Tuning a helical minibinder against a bacterial redox disulfide domain

How can a small helical protein cover a surface that mixes oily side chains with charged ones? Leucine and phenylalanine favor burial, whereas aspartate, glutamate and exposed backbone need polar partners to replace any water they lose. That is the problem posed by this site on a bacterial hybrid cluster protein-associated redox disulfide domain-containing protein.

The target sequence, which may be one domain of the protein: MITGNMSLLDIVAKYPKTEEVFHEYDAILGKCLLCTNLFDSIEDIVKEYKLNSDELLQNLNKNIS

The starting minibinder, 88 residues long: MSARERLEKLEKASREFERAVARGATKEQLLNILRQLRDISNNEKVKARIQRIIEKLKKGEYESLSVVVSLIELIIAYLFNEILKALQ

Structure prediction before any mutation:
């Protein structure tokens, strides 16, 4: 299960399909999250980009089952 | 190491990586690439995380080498972005 304290790198390493979710957010934000925030946690990017934490975690966790 | 020196080393590592992947990258080639990327980074947090990847790869703890290839692609893109910002 993906949690908010995990880094983007750790998430993609364990669950490669989650890369697709990050690409969807890249289109919305106009930047490459995996390029800029690879070593930051989900909590970090939620704060930085004012994202919906519950929604992001739900989208990520759909890709691990 | 200066940002320009890091950029030159990163370009070399990226070419080496692309050649390795094109020919069916081996564990040893991927380890060598990761060590170069670790040394290019000037951020201790990033170096430590790359070292953790190196250790897991040495222990055979990844499901496949293709996972490691994907991680290296991401790290290379991250480092290019970081270094190019430093050169601005």

All structures and binding outcomes here are computational estimates, and none has been measured. Each variant is built on and compared with the best design so far, called the parent. Target residues are always identified as such; all others belong to the binder.

Problem: E82, on the binder's helix 4, has no steady contact with the target. What does the charge reversal E82K do?

Solution: Predicted binding is much stronger. K82 forms a hydrogen bond to the backbone of target T36, probably because lysine can donate to a carbonyl oxygen, which a charged glutamate cannot. This variant becomes the parent.

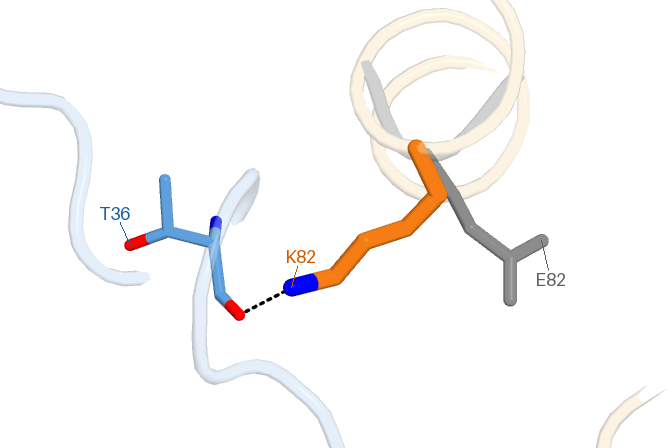
E82K beside target T36, with the old side chain in gray, the new one in orange and the target in blue. Here and below, any dashes link polar atoms that lie close in one sampled model; the text counts only contacts that most of the models share.

Problem: On helix 4, I75 grazes target L38 and F39, while N81 rests against target C35. How do I75F and N81I fare together?

Solution: The predicted effect is strongly negative. F75 packs against target L9, L38 and F39, and I81 stays on target C35, but Y78 and K82 both lose their contacts with target T36. The larger ring may shift the helix, although neither substitution can be blamed alone. The parent stays.

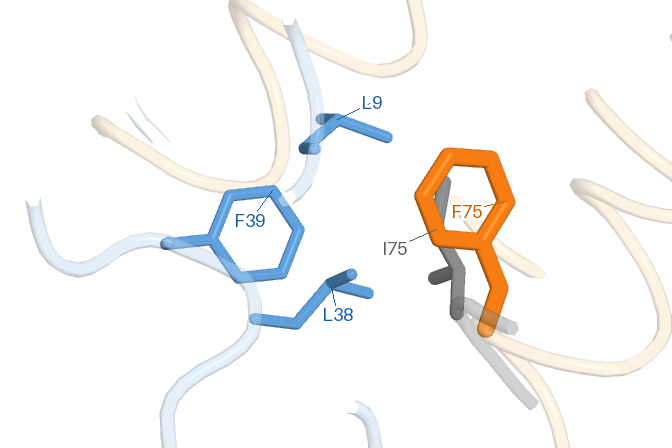
I75F with target L9, L38 and F39.

Problem: V67, earlier on helix 4, only brushes target A13. What follows from V67F?

Solution: Predicted binding is weaker, so valine stays. The ring lies against target A13 and K14, and these added contacts do not explain the decline. Touching more of the target is not enough to improve a design.

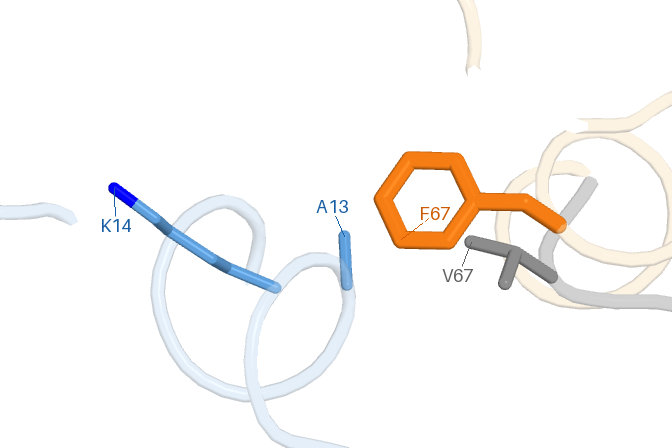
V67F with target A13 and K14.

Problem: I53, on helix 3, makes marginal contact with target L9. How does I53Y compare?

Solution: It is predicted to be highly deleterious and is dropped. Y53 packs against target L9 and hydrogen-bonds to target D10, and L74 also reaches target L9. However, K45 loses its bond to target F39, L74 leaves target L34, and Y78 leaves target T36. Making room for tyrosine seems to disturb the wider interface.

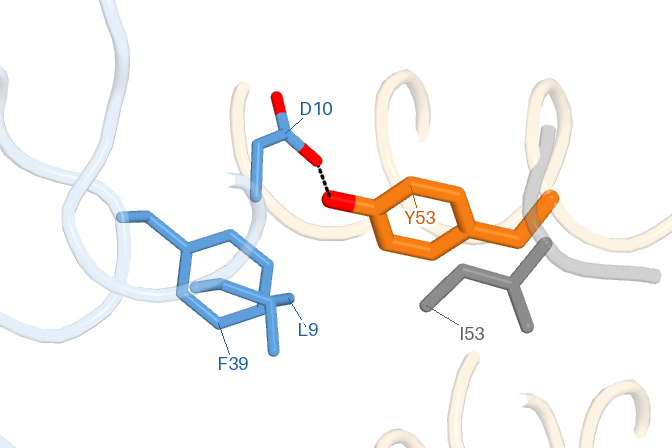
I53Y with target L9, D10 and F39.

Problem: V46, on helix 3, sits against target F39. What is the effect of V46W?

Solution: Predicted binding is much weaker, and valine is kept. W46 still meets target F39, and I53 gains packing against target L9. The contacts show no clear cause, but an indole may be too bulky for a place that valine already fills.

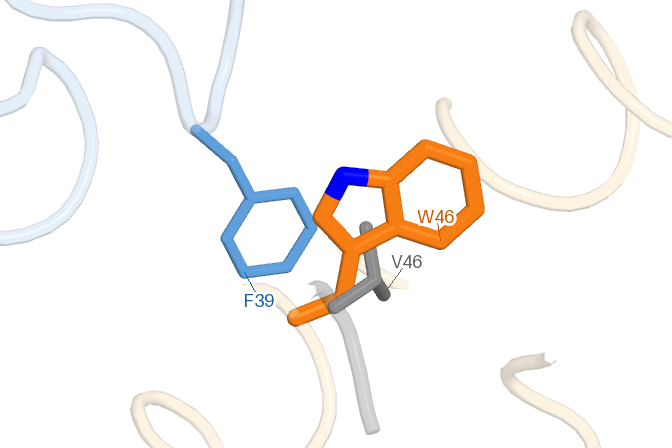
V46W with target F39.

Problem: V46 touches target F39, and N81 touches target C35. What happens when V46Y is combined with N81Q?

Solution: The predicted effect is large and negative, so neither is retained. Y46 remains on target F39, while Q81 only skims target C35 and T36. The result fits a poor tolerance for large rings at position 46, though looser contact at position 81 may contribute.

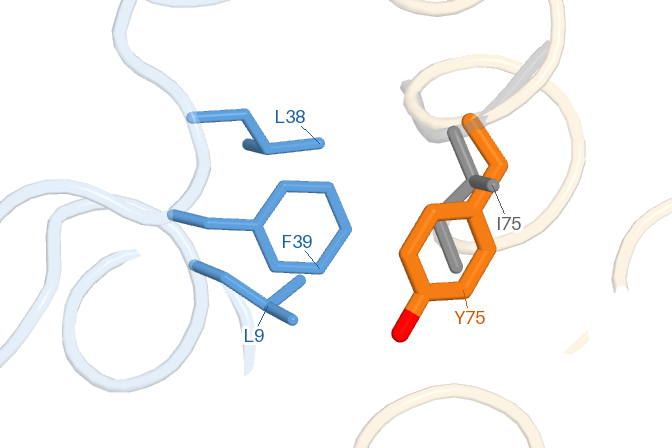
I75Y with target L9, L38 and F39.

Problem: I75, on helix 4, lightly touches target L38 and F39. What does I75Y do on its own?

Solution: Predicted binding is far weaker, and isoleucine stays. The variant has no reliable modelled placement on the target, so new contacts cannot be described. A bulky ring with a polar hydroxyl may fit badly among these nonpolar neighbors.

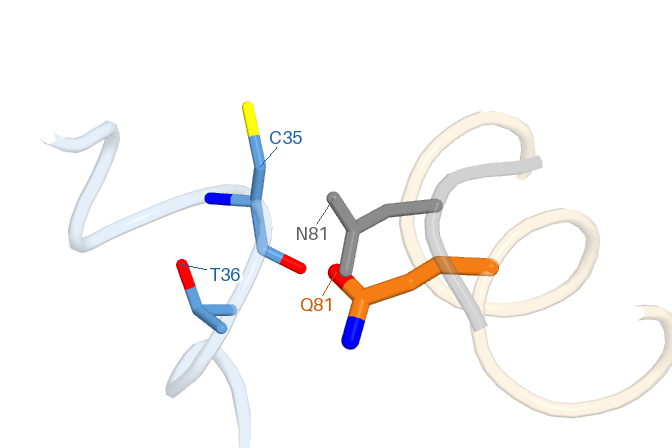
N81Q with target C35 and T36.

Problem: R49, on helix 3, lies against target L9 and F39 and forms a salt bridge with target D10. I75 grazes target L38 and F39. What comes of R49L with I75L?

Solution: The pair is predicted to be severely deleterious and is discarded. No dependable bound arrangement emerges. Losing a polar side chain at position 49 or changing the branching at position 75 could matter, but the two cannot be separated.

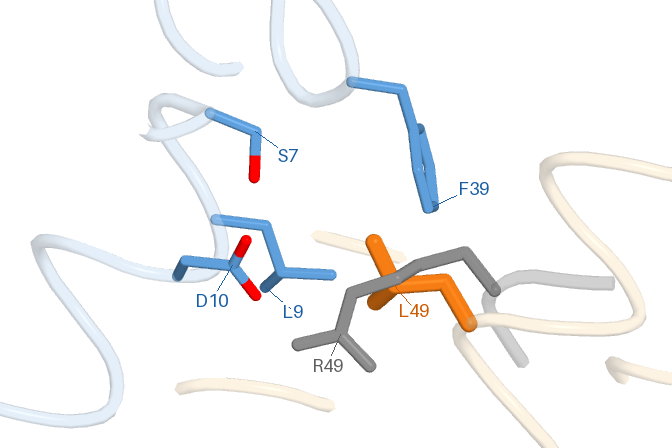
R49L with target S7, L9, D10 and F39.

Problem: K45, on helix 3, donates a hydrogen bond to the backbone of target F39. What does K45R change?

Solution: It is predicted to be neutral, and lysine remains. R45 makes no steady target contact, which suggests that this particular hydrogen bond contributes little.

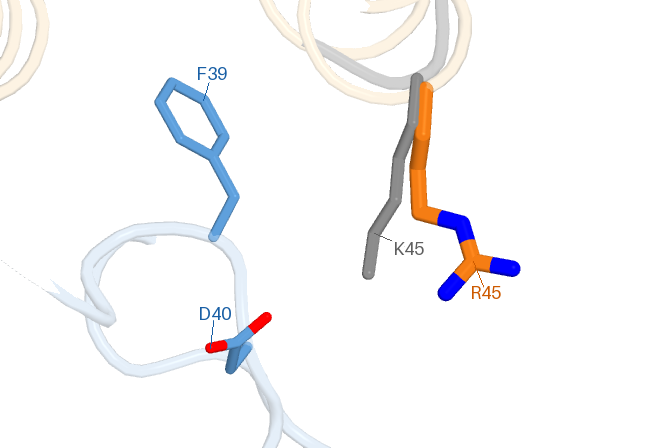
K45R with target F39 and D40.

Problem: S70, on helix 4, has no consistent partner on the target. How does S70R fare?

Solution: Predicted binding is stronger. R70 forms a salt bridge with target E19. Arginine probably supplies both the reach and the positive charge that serine lacks. The parent now carries E82K and S70R.

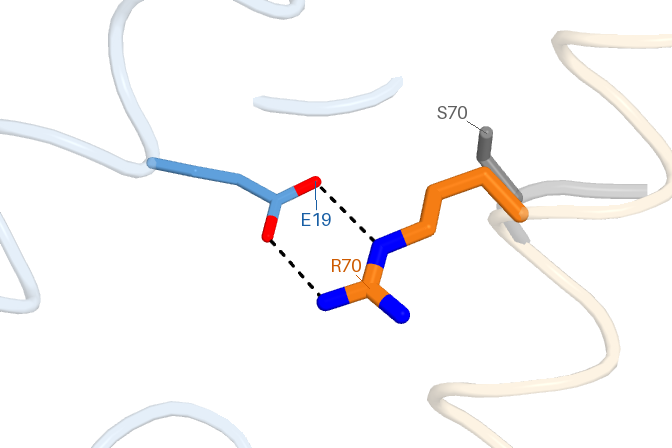
S70R with target E19.

Problem: L74, on helix 4, nestles against target L34 and L38. What is the result of L74R?

Solution: The predicted effect is strongly negative, and leucine stays. R74 contacts target L9, V12 and L38 and takes over the salt bridge with target E19. R70 shifts to target A13 and P16, while Y78 and K82 lose target T36. The new charge appears to compete for an acid that is already paired, at the expense of contacts along the helix.

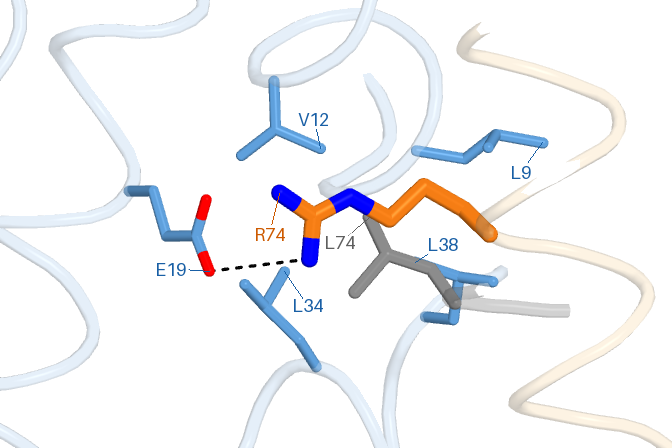
L74R with target L9, V12, E19, L34 and L38.

Problem: L74V puts a smaller nonpolar residue where leucine meets target L34 and L38. How does it compare?

Solution: Predicted binding is weaker, so the parent is unchanged. V74 keeps target L38 but loses target L34. Valine is probably too short to span both.

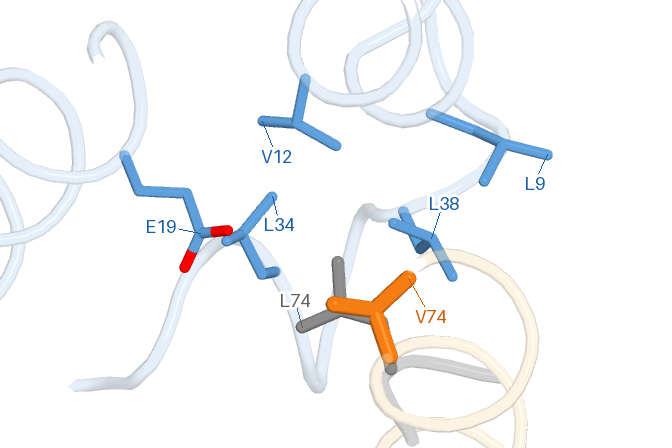
L74V with target L9, V12, E19, L34 and L38.

Problem: N42 lies in a binder loop, without steady target contact. What does N42D do?

Solution: Predicted binding is essentially unchanged, and asparagine is kept. D42 also finds no partner, so its charge is probably too distant to matter.

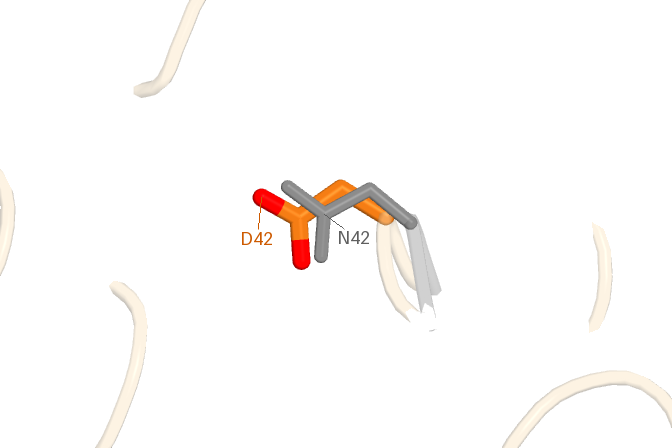
N42D, with no target residue near enough to be drawn.

Problem: In the current parent, R49 hydrogen-bonds to target S7, pairs with target D10 and leans on target F39. L74 touches target L34 and L38. How do R49Q and L74K fare together?

Solution: They are predicted to be deleterious, and neither is kept. Q49 packs against target F39 and bonds to its backbone, and K82 gains packing against target T36. K74 touches target V12 and L38 and pairs with target E19, which R70 loses. This resembles the competition seen with L74R, although R49Q may share responsibility.

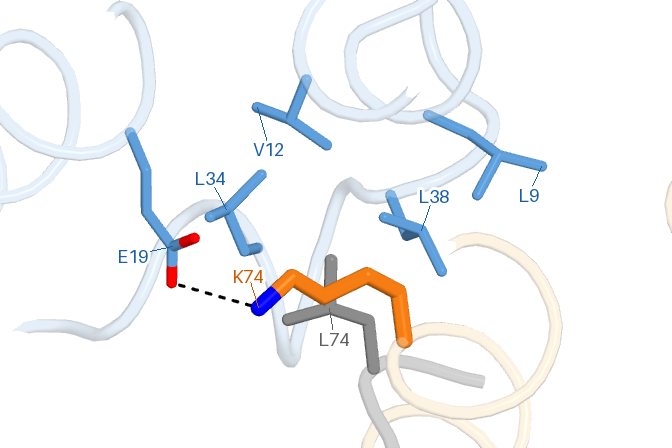
L74K with target L9, V12, E19, L34 and L38.

Problem: R52, on helix 3, makes no stable target contact in this parent. What is the effect of R52K?

Solution: The predicted effect is negligible, and arginine stays. K52 likewise lacks a steady partner, so the swap preserves the charge and apparently leaves the interface alone.

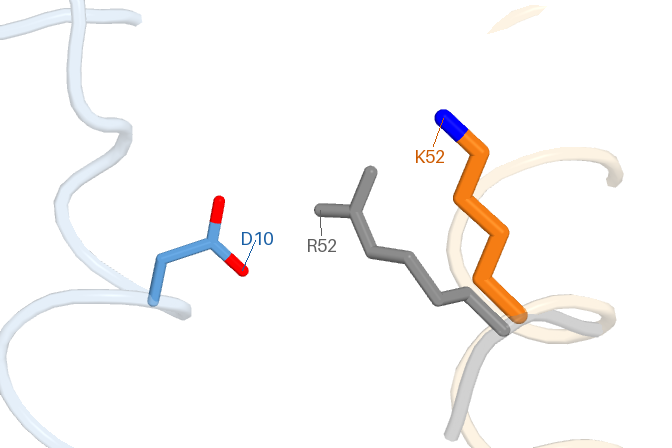
R52K with target D10.

Problem: K45 bonds to the backbone of target F39, and V46 packs against the same residue. What happens with K45W and V46M?

Solution: Predicted binding is weaker, and both are set aside. Each new side chain rests on target F39, but the hydrogen bond is gone. Since K45R loses that bond without apparent cost, added bulk or the loss of positive charge is a likelier cause.

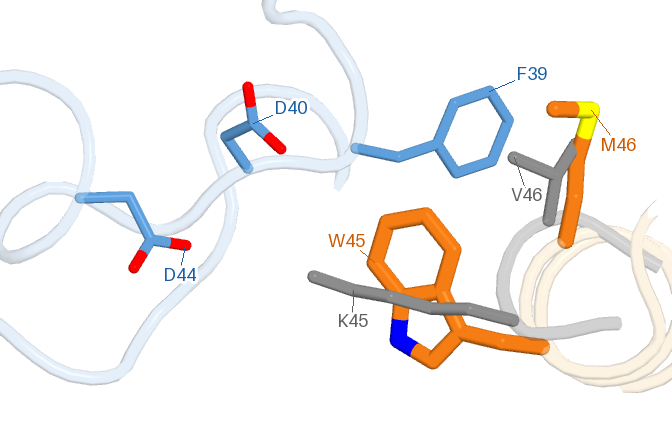
K45W and V46M with target F39, D40 and D44.

Problem: R49 engages target S7, D10 and F39, while I53 just reaches target L9. What does R49E with I53V do?

Solution: The pair is predicted to be beneficial, and both are carried forward. E49 still packs against target F39 but gives up the bonds to target S7 and D10, and V53 only grazes target L9. Elsewhere, Y62 gains packing against target A13, and I75 against target L9. The binder may settle into a better fit, though neither substitution can be credited alone.

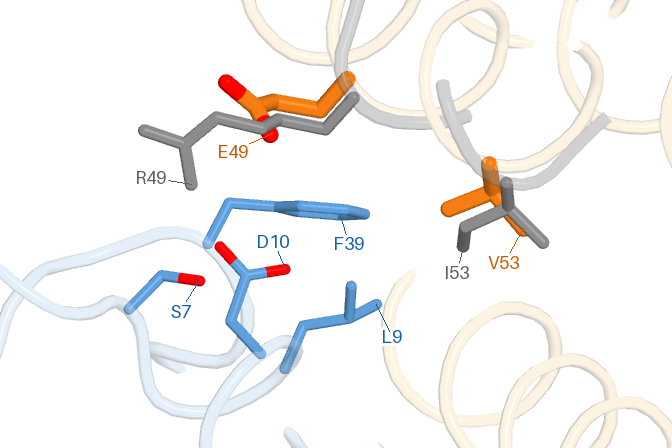
R49E and I53V with target S7, L9, D10 and F39.

This last variant is the best overall. It combines E82K, S70R, R49E and I53V, its interface is modelled with confidence, and its predicted binding is much stronger than that of the starting design.

Its sequence: MSARERLEKLEKASREFERAVARGATKEQLLNILRQLRDISNNEKVKAEIQRVIEKLKKGEYESLSVVVRLIELIIAYLFNKILKALQ

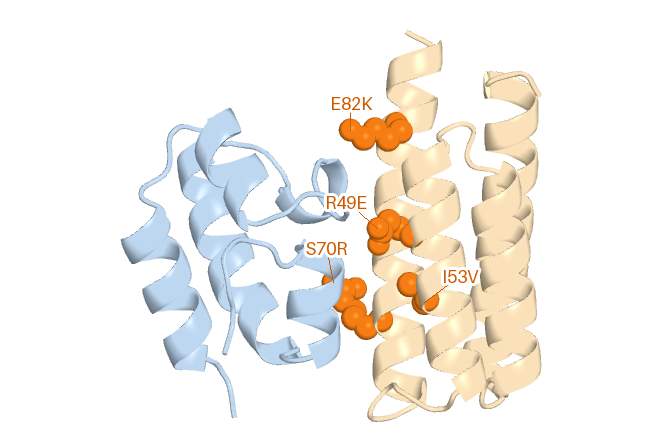
The final complex, with the target in pale blue, the binder in pale orange and side chains that differ from the start as orange spheres.

What does this target want from a binder? The predictions favor a nonpolar stripe along helix 4. V67 and L71 cover target A13, helped by Y62 from a loop, and L71 and I75 meet target L9. L74 spans target L34 and L38, while Y78 lies across target C35, T36, L38 and F39. Long, positively charged side chains are favored beside this stripe, with R70 pairing with target E19 and K82 bonding to the backbone of target T36.

On helix 3, the predictions favor a compact valine at position 46 against target F39, and glutamate at 49 together with valine at 53. A salt bridge from position 49 appears dispensable. In the final model, R52 pairs with target D10 and K45 with target D40.

The predictions disfavor aromatic replacements at positions 46, 53, 67 and 75, and a shorter or positively charged side chain at 74. Overall, they favor keeping the aliphatic packing modest in size and adding polar contacts where these do not displace existing ones.